User: The target is DNA polymerase III subunit chi from unclassified Gammaproteobacteria.

Target sequence: MTRVDFYVLPEGAAPMRFACDMAARILADQLNVHIHADSRADAVALDGMLWTFRDISFLPHALADDRTPDPAPIIIGWLGQAPTTDAVLINLSHELPDFAGGFRRVIEPVAASPEARAESRERYRQYRELGWELSSQQMDQDQGHANL

Starting minibinder: SKSRKEVVREKVAENFEKIAKLRNPIALIIFALAEAKVNGLSAEEAVEVTKEVAKEKGVELPYSDEELARDFRELSLETAREFLKAVERLA

In silico complex, binder last:
């Protein structure tokens, strides 16, 4: 049964940066990650971001193309196919990927913009119609600074 | 005064050593396209700048003009900005 976890980001937070942070945490738990992007260009840019993320030698990753022979614990793709049910999917695309049901867990980062929230509500409905388990949480905002 | 295309070319050239630290063979291409995107260049201008800097720096471009133009059009402004921020953090 696929579970979808929506992560509502605070204003100014970038979904791609959140995906890098989450992928690092999932890898630390010894789980594989597939990050799904809207396009080859976005996937390649994200690959470049992972090279700069903390100590890049500790985040093995690869782009998913039809010529990449070796699996890595973090795969970045933009195509209509993806690996096994034992991986976690981080969805950075604007659509529900057809292969999402092959994953045990799907992570949906939601930017603060009205457009991102509307897209998220539509995907929530799509996942619900599929009978998948859903959760949603608001990521921490340092709202306490304004209250202190 | 300098055209936006020349500003982009200079930015990419100035950052070449930082980009080389990425050890990603296509990082120069992504950086050039990202700079072109945030500076409002057309796809044609972005491709021209990318090819010019690659030639100047002796970097091989195994991509056609159409492939580069498609990558430019598909690269979102948000993604471009985030990538440029990441490169800026490099020592």
């Amino acid at each position: 049964m696929t579970r979808v976890d929506f992560y509502v980001l605070p204003e100014g937070a970038a979904p791609m940066r959140f995906a890098c942070d989450m992928a690092a945490r999932i890898l630390a738990d010894q789980l594989n990650v597939h990050i799904h992007a809207d396009s080859r260009a976005d996937a390649v840019a994200l690959d470049g971001m992972l090279w700069t993320f903390r100590d890049i030698s500790f985040l093995p990753h690869a782009l998913a193309d039809d010529r990449t022979p070796d699996p890595a614990p973090i795969i970045i793709g933009w195509l209509g196919q993806a690996p096994t049910t034992d991986a976690v999917l981080i969805n950075l695309s604007h659509e529900l990927p057809d292969f999402a049901g092959g994953f045990r867990r799907v992570i949906e980062p939601v930017a603060a913009s009205p457009e991102a929230r509307a897209e998220s509500r539509e995907r929530y409905r799509q996942y619900r119609e599929l009978g998948w388990e859903l959760s949603s949480q608001q990521m921490d905002q340092d709202q306490g600074h304004a209250n202190l | 005064s300098k055209s936006r295309k020349e500003v982009v070319r200079e930015k990419v050239a100035e950052n070449f050593e930082k980009i080389a630290k990425l050890r990603n063979p296509i990082a120069l291409i992504i950086f050039a396209l990202a700079e072109a995107k945030v500076n409002g260049l057309s796809a044609e201008e972005a491709v021209e700048v990318t090819k010019e800097v690659a030639k100047e720096k002796g970097v091989e471009l195994p991509y056609s003009d159409e492939e580069l133009a498609r990558d430019f059009r598909e690269l979102s402004l948000e993604t471009a900005r985030e990538f440029l921020k990441a490169v800026e953090r490099l020592a």

Expert: All structures and binding outcomes here are computed predictions, not measurements.

User: Binder Phe83, in helix 5, rests against target Gly48. Does p.Phe83Tyr tend to improve or spoil binding?

Expert: It is predicted to spoil it. The mutant has no reliable placement on the target. Glycine lets a ring lie close to the target helix, and such a snug, nonpolar fit may not tolerate an added hydroxyl.

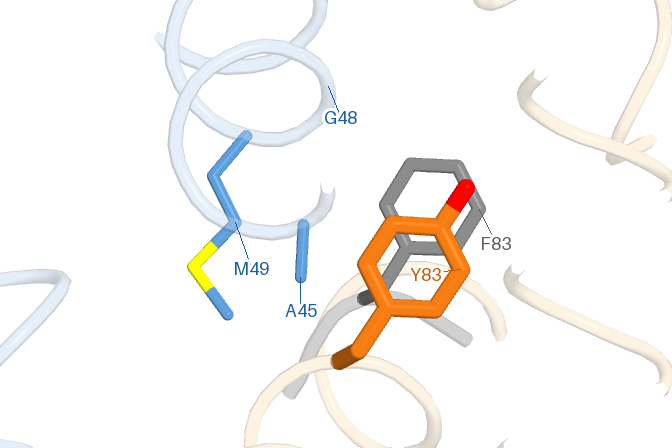
The p.Phe83Tyr site near target Ala45, Gly48 and Met49, with the old side chain gray, the new one orange and target residues blue. Here and below, any dashes link polar atoms that lie close in one sampled model; the text follows the consensus of the predictions, so the two can differ.

User: Binder Leu75, in a loop, touches target Ala41. Does p.Leu75Arg improve binding, or is it a liability?

Expert: It's a predicted liability, and the binding mode becomes uncertain. A small hydrophobic partner like alanine probably suits leucine better than a long, charged side chain.

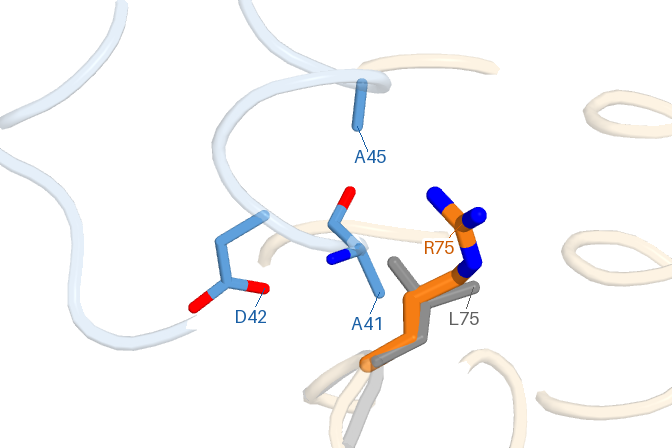
The p.Leu75Arg mutant overlaid on the earlier pose, with target Ala41, Asp42 and Ala45.

User: Binder Ile30, in helix 2, contacts target Val44 and Ala45. Is it true that p.Ile30Val would leave binding unaffected?

Expert: No, predicted binding drops, with no dependable docking. Valine is one carbon shorter and may not reach this hydrophobic patch as well.

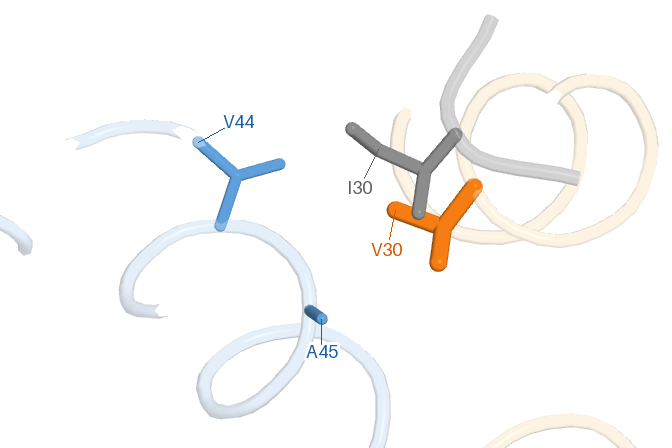
The p.Ile30Val site with target Val44 and Ala45.

User: Binder loop residue Asn24 hydrogen-bonds to target Asp47. Would p.Asn24His help or harm?

Expert: It is expected to harm binding, and the mutant's position is unresolved. Histidine can also donate a hydrogen bond, but its bulkier ring may not find the geometry from this loop.

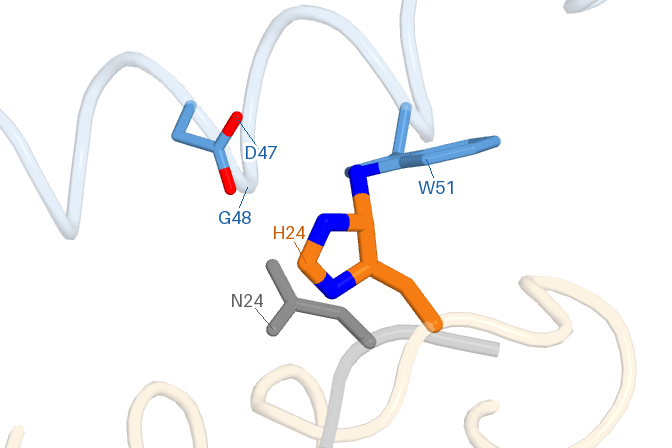
The p.Asn24His site with target Asp47, Gly48 and Trp51.

User: Binder Ala86, in helix 5, sits against target Met49 and Thr52. Is p.Ala86Gly a gain or a liability?

Expert: A liability, by prediction, with no convincing complex. Glycine removes the contacting methyl group and tends to loosen helices, and either could matter.

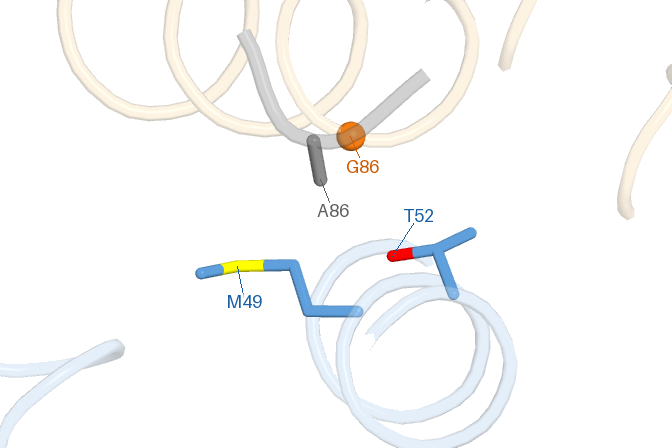
The p.Ala86Gly site with target Met49 and Thr52.

User: Would p.Ala86Arg, at that same contact with target Met49 and Thr52, leave binding unaffected?

Expert: No, modelled binding drops, again without a trustworthy pose. Arginine may be too large and polar here. Together with glycine, this suggests a space that suits a small nonpolar group.

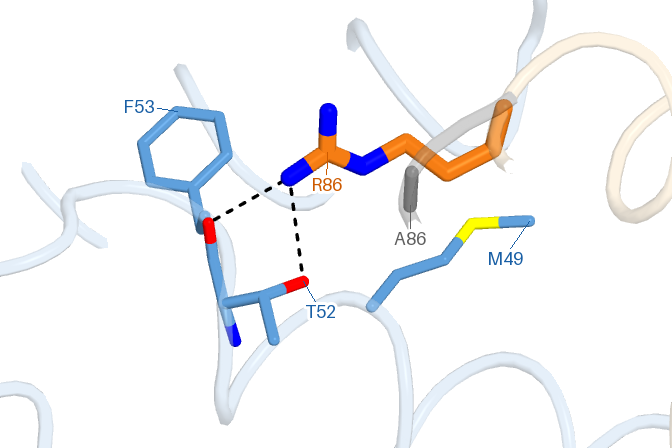
The p.Ala86Arg site with target Met49, Thr52 and Phe53.

User: Binder Ala27, in helix 2, has no steady target contact. Does p.Ala27His tend to improve or spoil binding?

Expert: It is predicted to improve it greatly, and this mutant becomes the running best. His27 hydrogen-bonds to target Asp47 and to the backbone of target Gly48, while lying against that glycine. Binder Asn24 gives up its bond to Asp47.

Elsewhere, binder Asp71 gains contact with target Ala41, and binder Glu74 and Ser76 form backbone hydrogen bonds with target Ser39 and Asp42, respectively. The ring probably fills unused space and settles the wider interface.

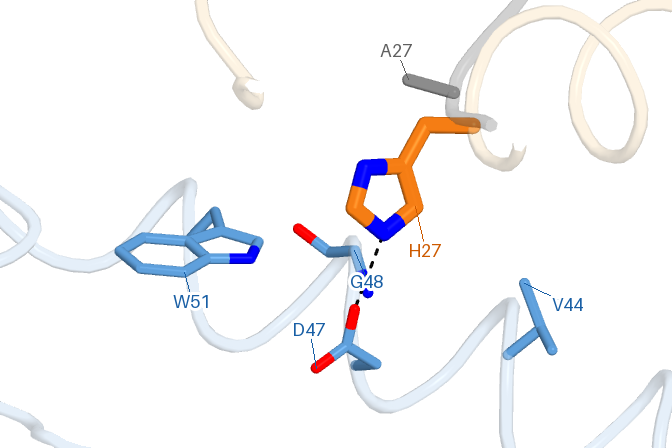
The p.Ala27His site with target Val44, Asp47, Gly48 and Trp51.

User: In the running best, Glu82 in helix 5 touches target Ala14 and Met49. Does p.Glu82Ile improve binding, or is it a liability?

Expert: It's a severe predicted liability, leaving the docking uncertain. Nonpolar neighbors don't guarantee that isoleucine fits. Glutamate's flexible stem may lie along them better than a branched side chain, which also favors helices less.

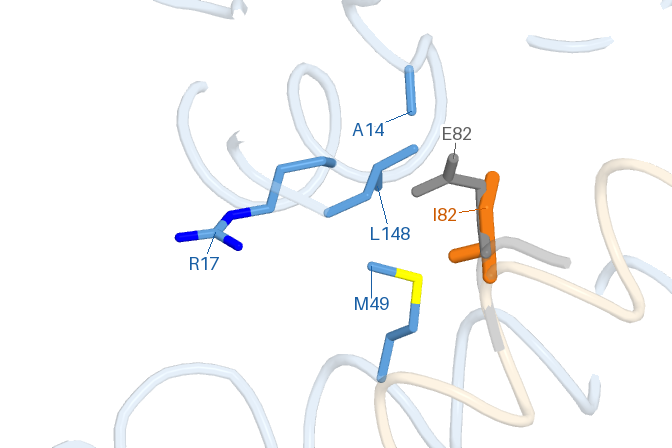
The p.Glu82Ile site with target Ala14, Arg17, Met49 and Leu148.

User: Binder Ile30 now touches target Ala41, Val44 and Ala45. In binder helix 4, Asp71 forms a salt bridge with target Arg40 and touches Ala41, while Glu74 contacts target Ser39, including through a backbone hydrogen bond. Would p.Ile30Met/p.Asp71Gln/p.Glu74Phe leave binding unaffected?

Expert: No, predicted binding falls sharply, and no reliable pose emerges. Losing the charge that pairs with Arg40 is a plausible cause, but the three substitutions can't be separated.

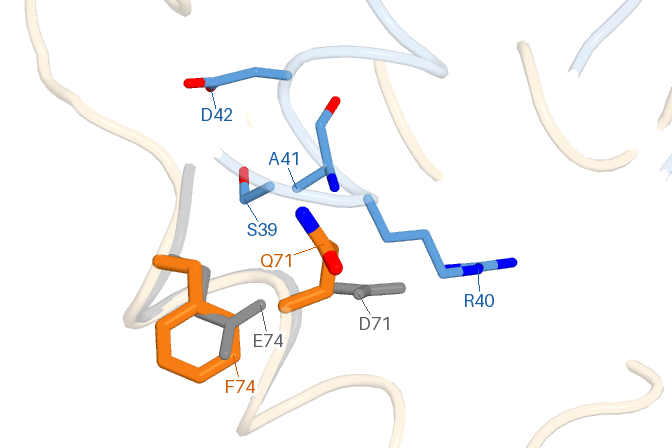
The p.Asp71Gln and p.Glu74Phe sites overlaid on the earlier pose, with target Ser39, Arg40, Ala41 and Asp42.

User: Does p.Glu74Trp alone, at that contact with target Ser39, tend to improve or spoil binding?

Expert: It is predicted to spoil it badly. Trp74 keeps both the contact and the backbone hydrogen bond with Ser39, while binder Leu22 loses touch with target Trp51. The local contacts don't explain so large a drop.

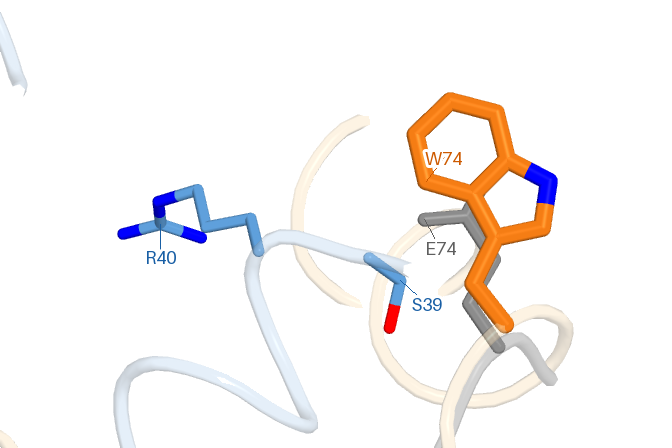
The p.Glu74Trp site with target Ser39 and Arg40.

User: Binder loop residue Arg23 touches target Trp51. Binder Phe83 now covers target Ala45, Gly48 and Met49, and Ala86 meets target Met49 and Thr52. Is p.Arg23Leu/p.Phe83Ala/p.Ala86Leu an improvement or a liability?

Expert: A major liability, as modelled. Leu23 touches target Gly48 and Trp51, and Leu86 keeps alanine's partners, but Ala83 only grazes Met49. Binder His27 gains contact with target Asp47 yet loses its hydrogen bond to the Gly48 backbone, and binder Leu22 leaves Trp51. Removing the phenylalanine ring may leave a gap, though no single substitution can be blamed.

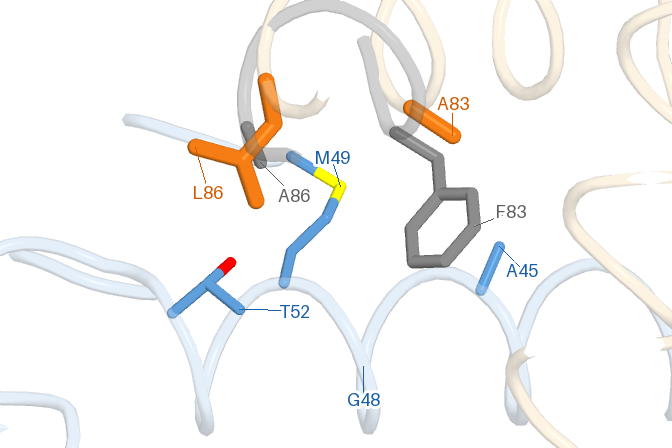
The p.Phe83Ala and p.Ala86Leu sites with target Ala45, Gly48, Met49 and Thr52.

User: Binder loop residue Ser76 makes a backbone hydrogen bond with target Asp42. Is it true that p.Ser76Lys would leave binding unaffected?

Expert: No, predicted binding rises, and this mutant becomes the running best, carrying His27 with it. Lys76 keeps the backbone bond, lies against target Asp38 and Asp42, and forms salt bridges with both. Its length and positive charge likely suit this acidic patch.

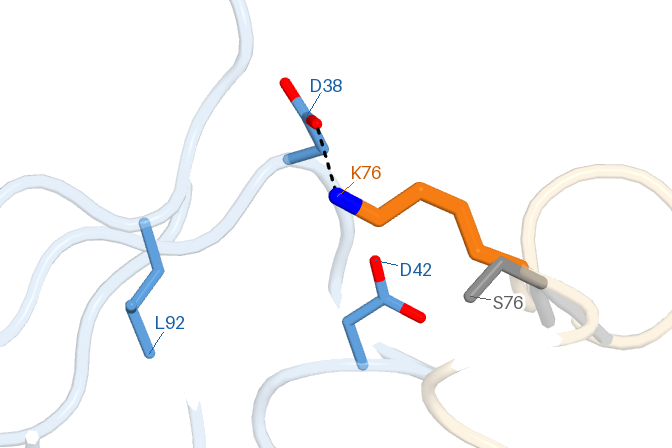
The p.Ser76Lys site with target Asp38, Asp42 and Leu92.

User: Binder Asp71 still pairs with target Arg40 and touches Ala41. Does p.Asp71Trp tend to improve or spoil binding?

Expert: It is expected to spoil it severely, with no settled placement. Tryptophan removes the salt bridge and adds bulk. The earlier mutant containing Gln71 also lacked this charge, which is consistent with an acid being preferred.

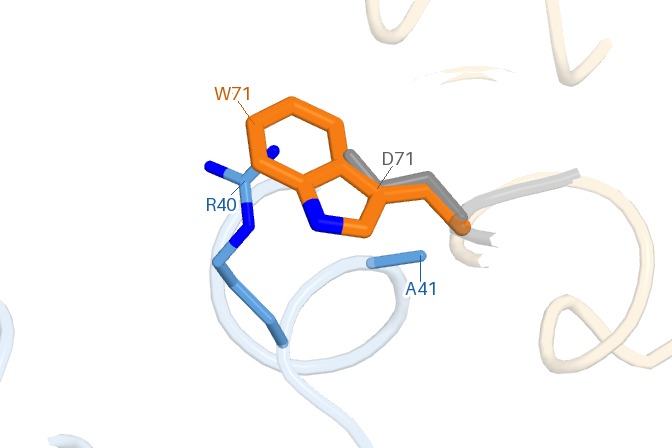
The p.Asp71Trp mutant overlaid on the earlier pose, with target Arg40 and Ala41.

User: In the running best, Phe83 lies against target Ala45 and Gly48. Does p.Phe83Asn improve binding, or is it a liability?

Expert: It's a large predicted liability, and the pose is undetermined. Small, polar asparagine probably cannot cover this surface. With the tyrosine and alanine mutants, that points to a preference for a full-sized, wholly nonpolar ring.

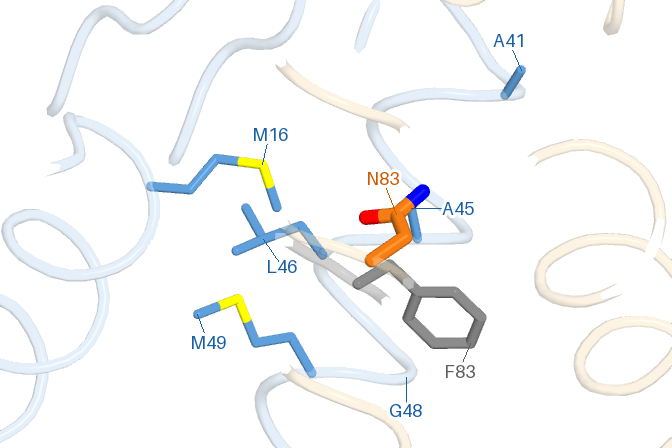
The p.Phe83Asn mutant overlaid on the earlier pose, with target residues including Ala45, Gly48 and Met49.

User: Binder Val8 in helix 1, Asn39 in helix 2 and Leu84 in helix 5 have no steady target contacts. Would p.Val8Ala/p.Asn39Glu/p.Leu84Val leave binding unaffected?

Expert: Yes, predicted binding is essentially unaffected. The new residues don't engage the target either, which probably explains it. These substitutions are not carried forward.

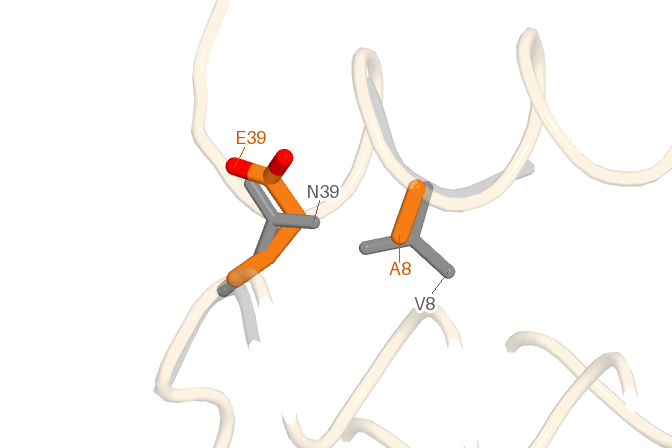
The p.Val8Ala and p.Asn39Glu sites, with no target residue near enough to be drawn.

User: In binder helix 2, Ile26 touches target Val44 and Glu35 has no steady contact. Binder loop residue Tyr63 rests against target Arg40. Does p.Ile26Glu/p.Glu35Met/p.Tyr63Asp tend to improve or spoil binding?

Expert: It is predicted to improve it, and all three substitutions are kept. Glu26 forms a salt bridge with target Arg40, alongside binder Asp71, and binder His27 gains contact with target Asp47. Met35 and Asp63 make no steady target contacts. The added charge pairing is a plausible reason, though its share isn't isolated.

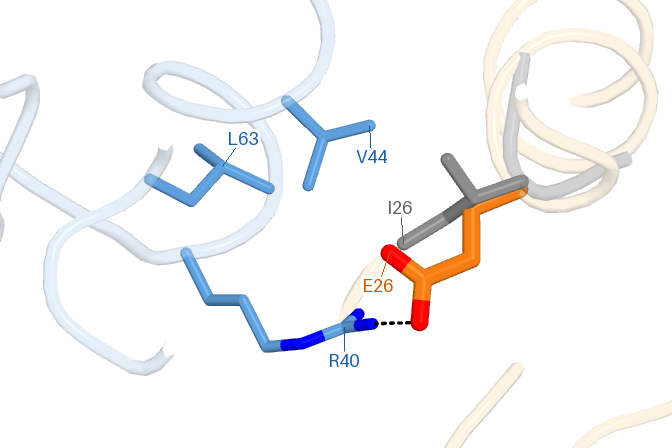
The p.Ile26Glu site with target Arg40, Val44 and Leu63.

User: Which design comes out best overall?

Expert: The one carrying p.Ile26Glu/p.Ala27His/p.Glu35Met/p.Tyr63Asp/p.Ser76Lys. It is predicted to bind far better than the starting design, with a confidently modelled interface.

Final sequence: SKSRKEVVREKVAENFEKIAKLRNPEHLIIFALAMAKVNGLSAEEAVEVTKEVAKEKGVELPDSDEELARDFRELKLETAREFLKAVERLA

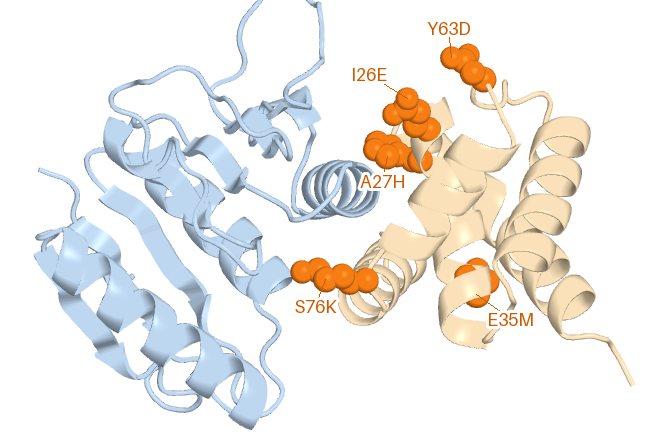
The whole final complex, with the target pale blue, the binder pale orange and side chains that differ from the start as orange spheres.

User: What does this target want from a binder?

Expert: The predictions favor close nonpolar contact along the target helix from Ala41 to Thr52. On the binder, that means leucine at 75 against Ala41, isoleucine at 30 against Val44 and Ala45, phenylalanine at 83 over Gly48, and alanine at 86 beside Met49 and Thr52. Binder Leu22, Thr79 and Leu90 also make contact, but no mutant tests them.

Around that core, they favor matched polar partners: histidine at binder position 27 for target Asp47 and the Gly48 backbone, lysine at 76 for target Asp38 and Asp42, and aspartate at 71, probably with glutamate at 26, for target Arg40. Glutamate is also the best residue tried at binder positions 74 and 82.

They disfavor shortening Ile30, shrinking Phe83 or making it more polar, and replacing the acids at 71, 74 or 82 with bulky hydrophobic residues. Arginine at 75 or 86, glycine at 86 and histidine at 24 also lower predicted binding. The clearest single gains come from replacing small residues with ones that reach polar target groups while leaving the nonpolar core intact.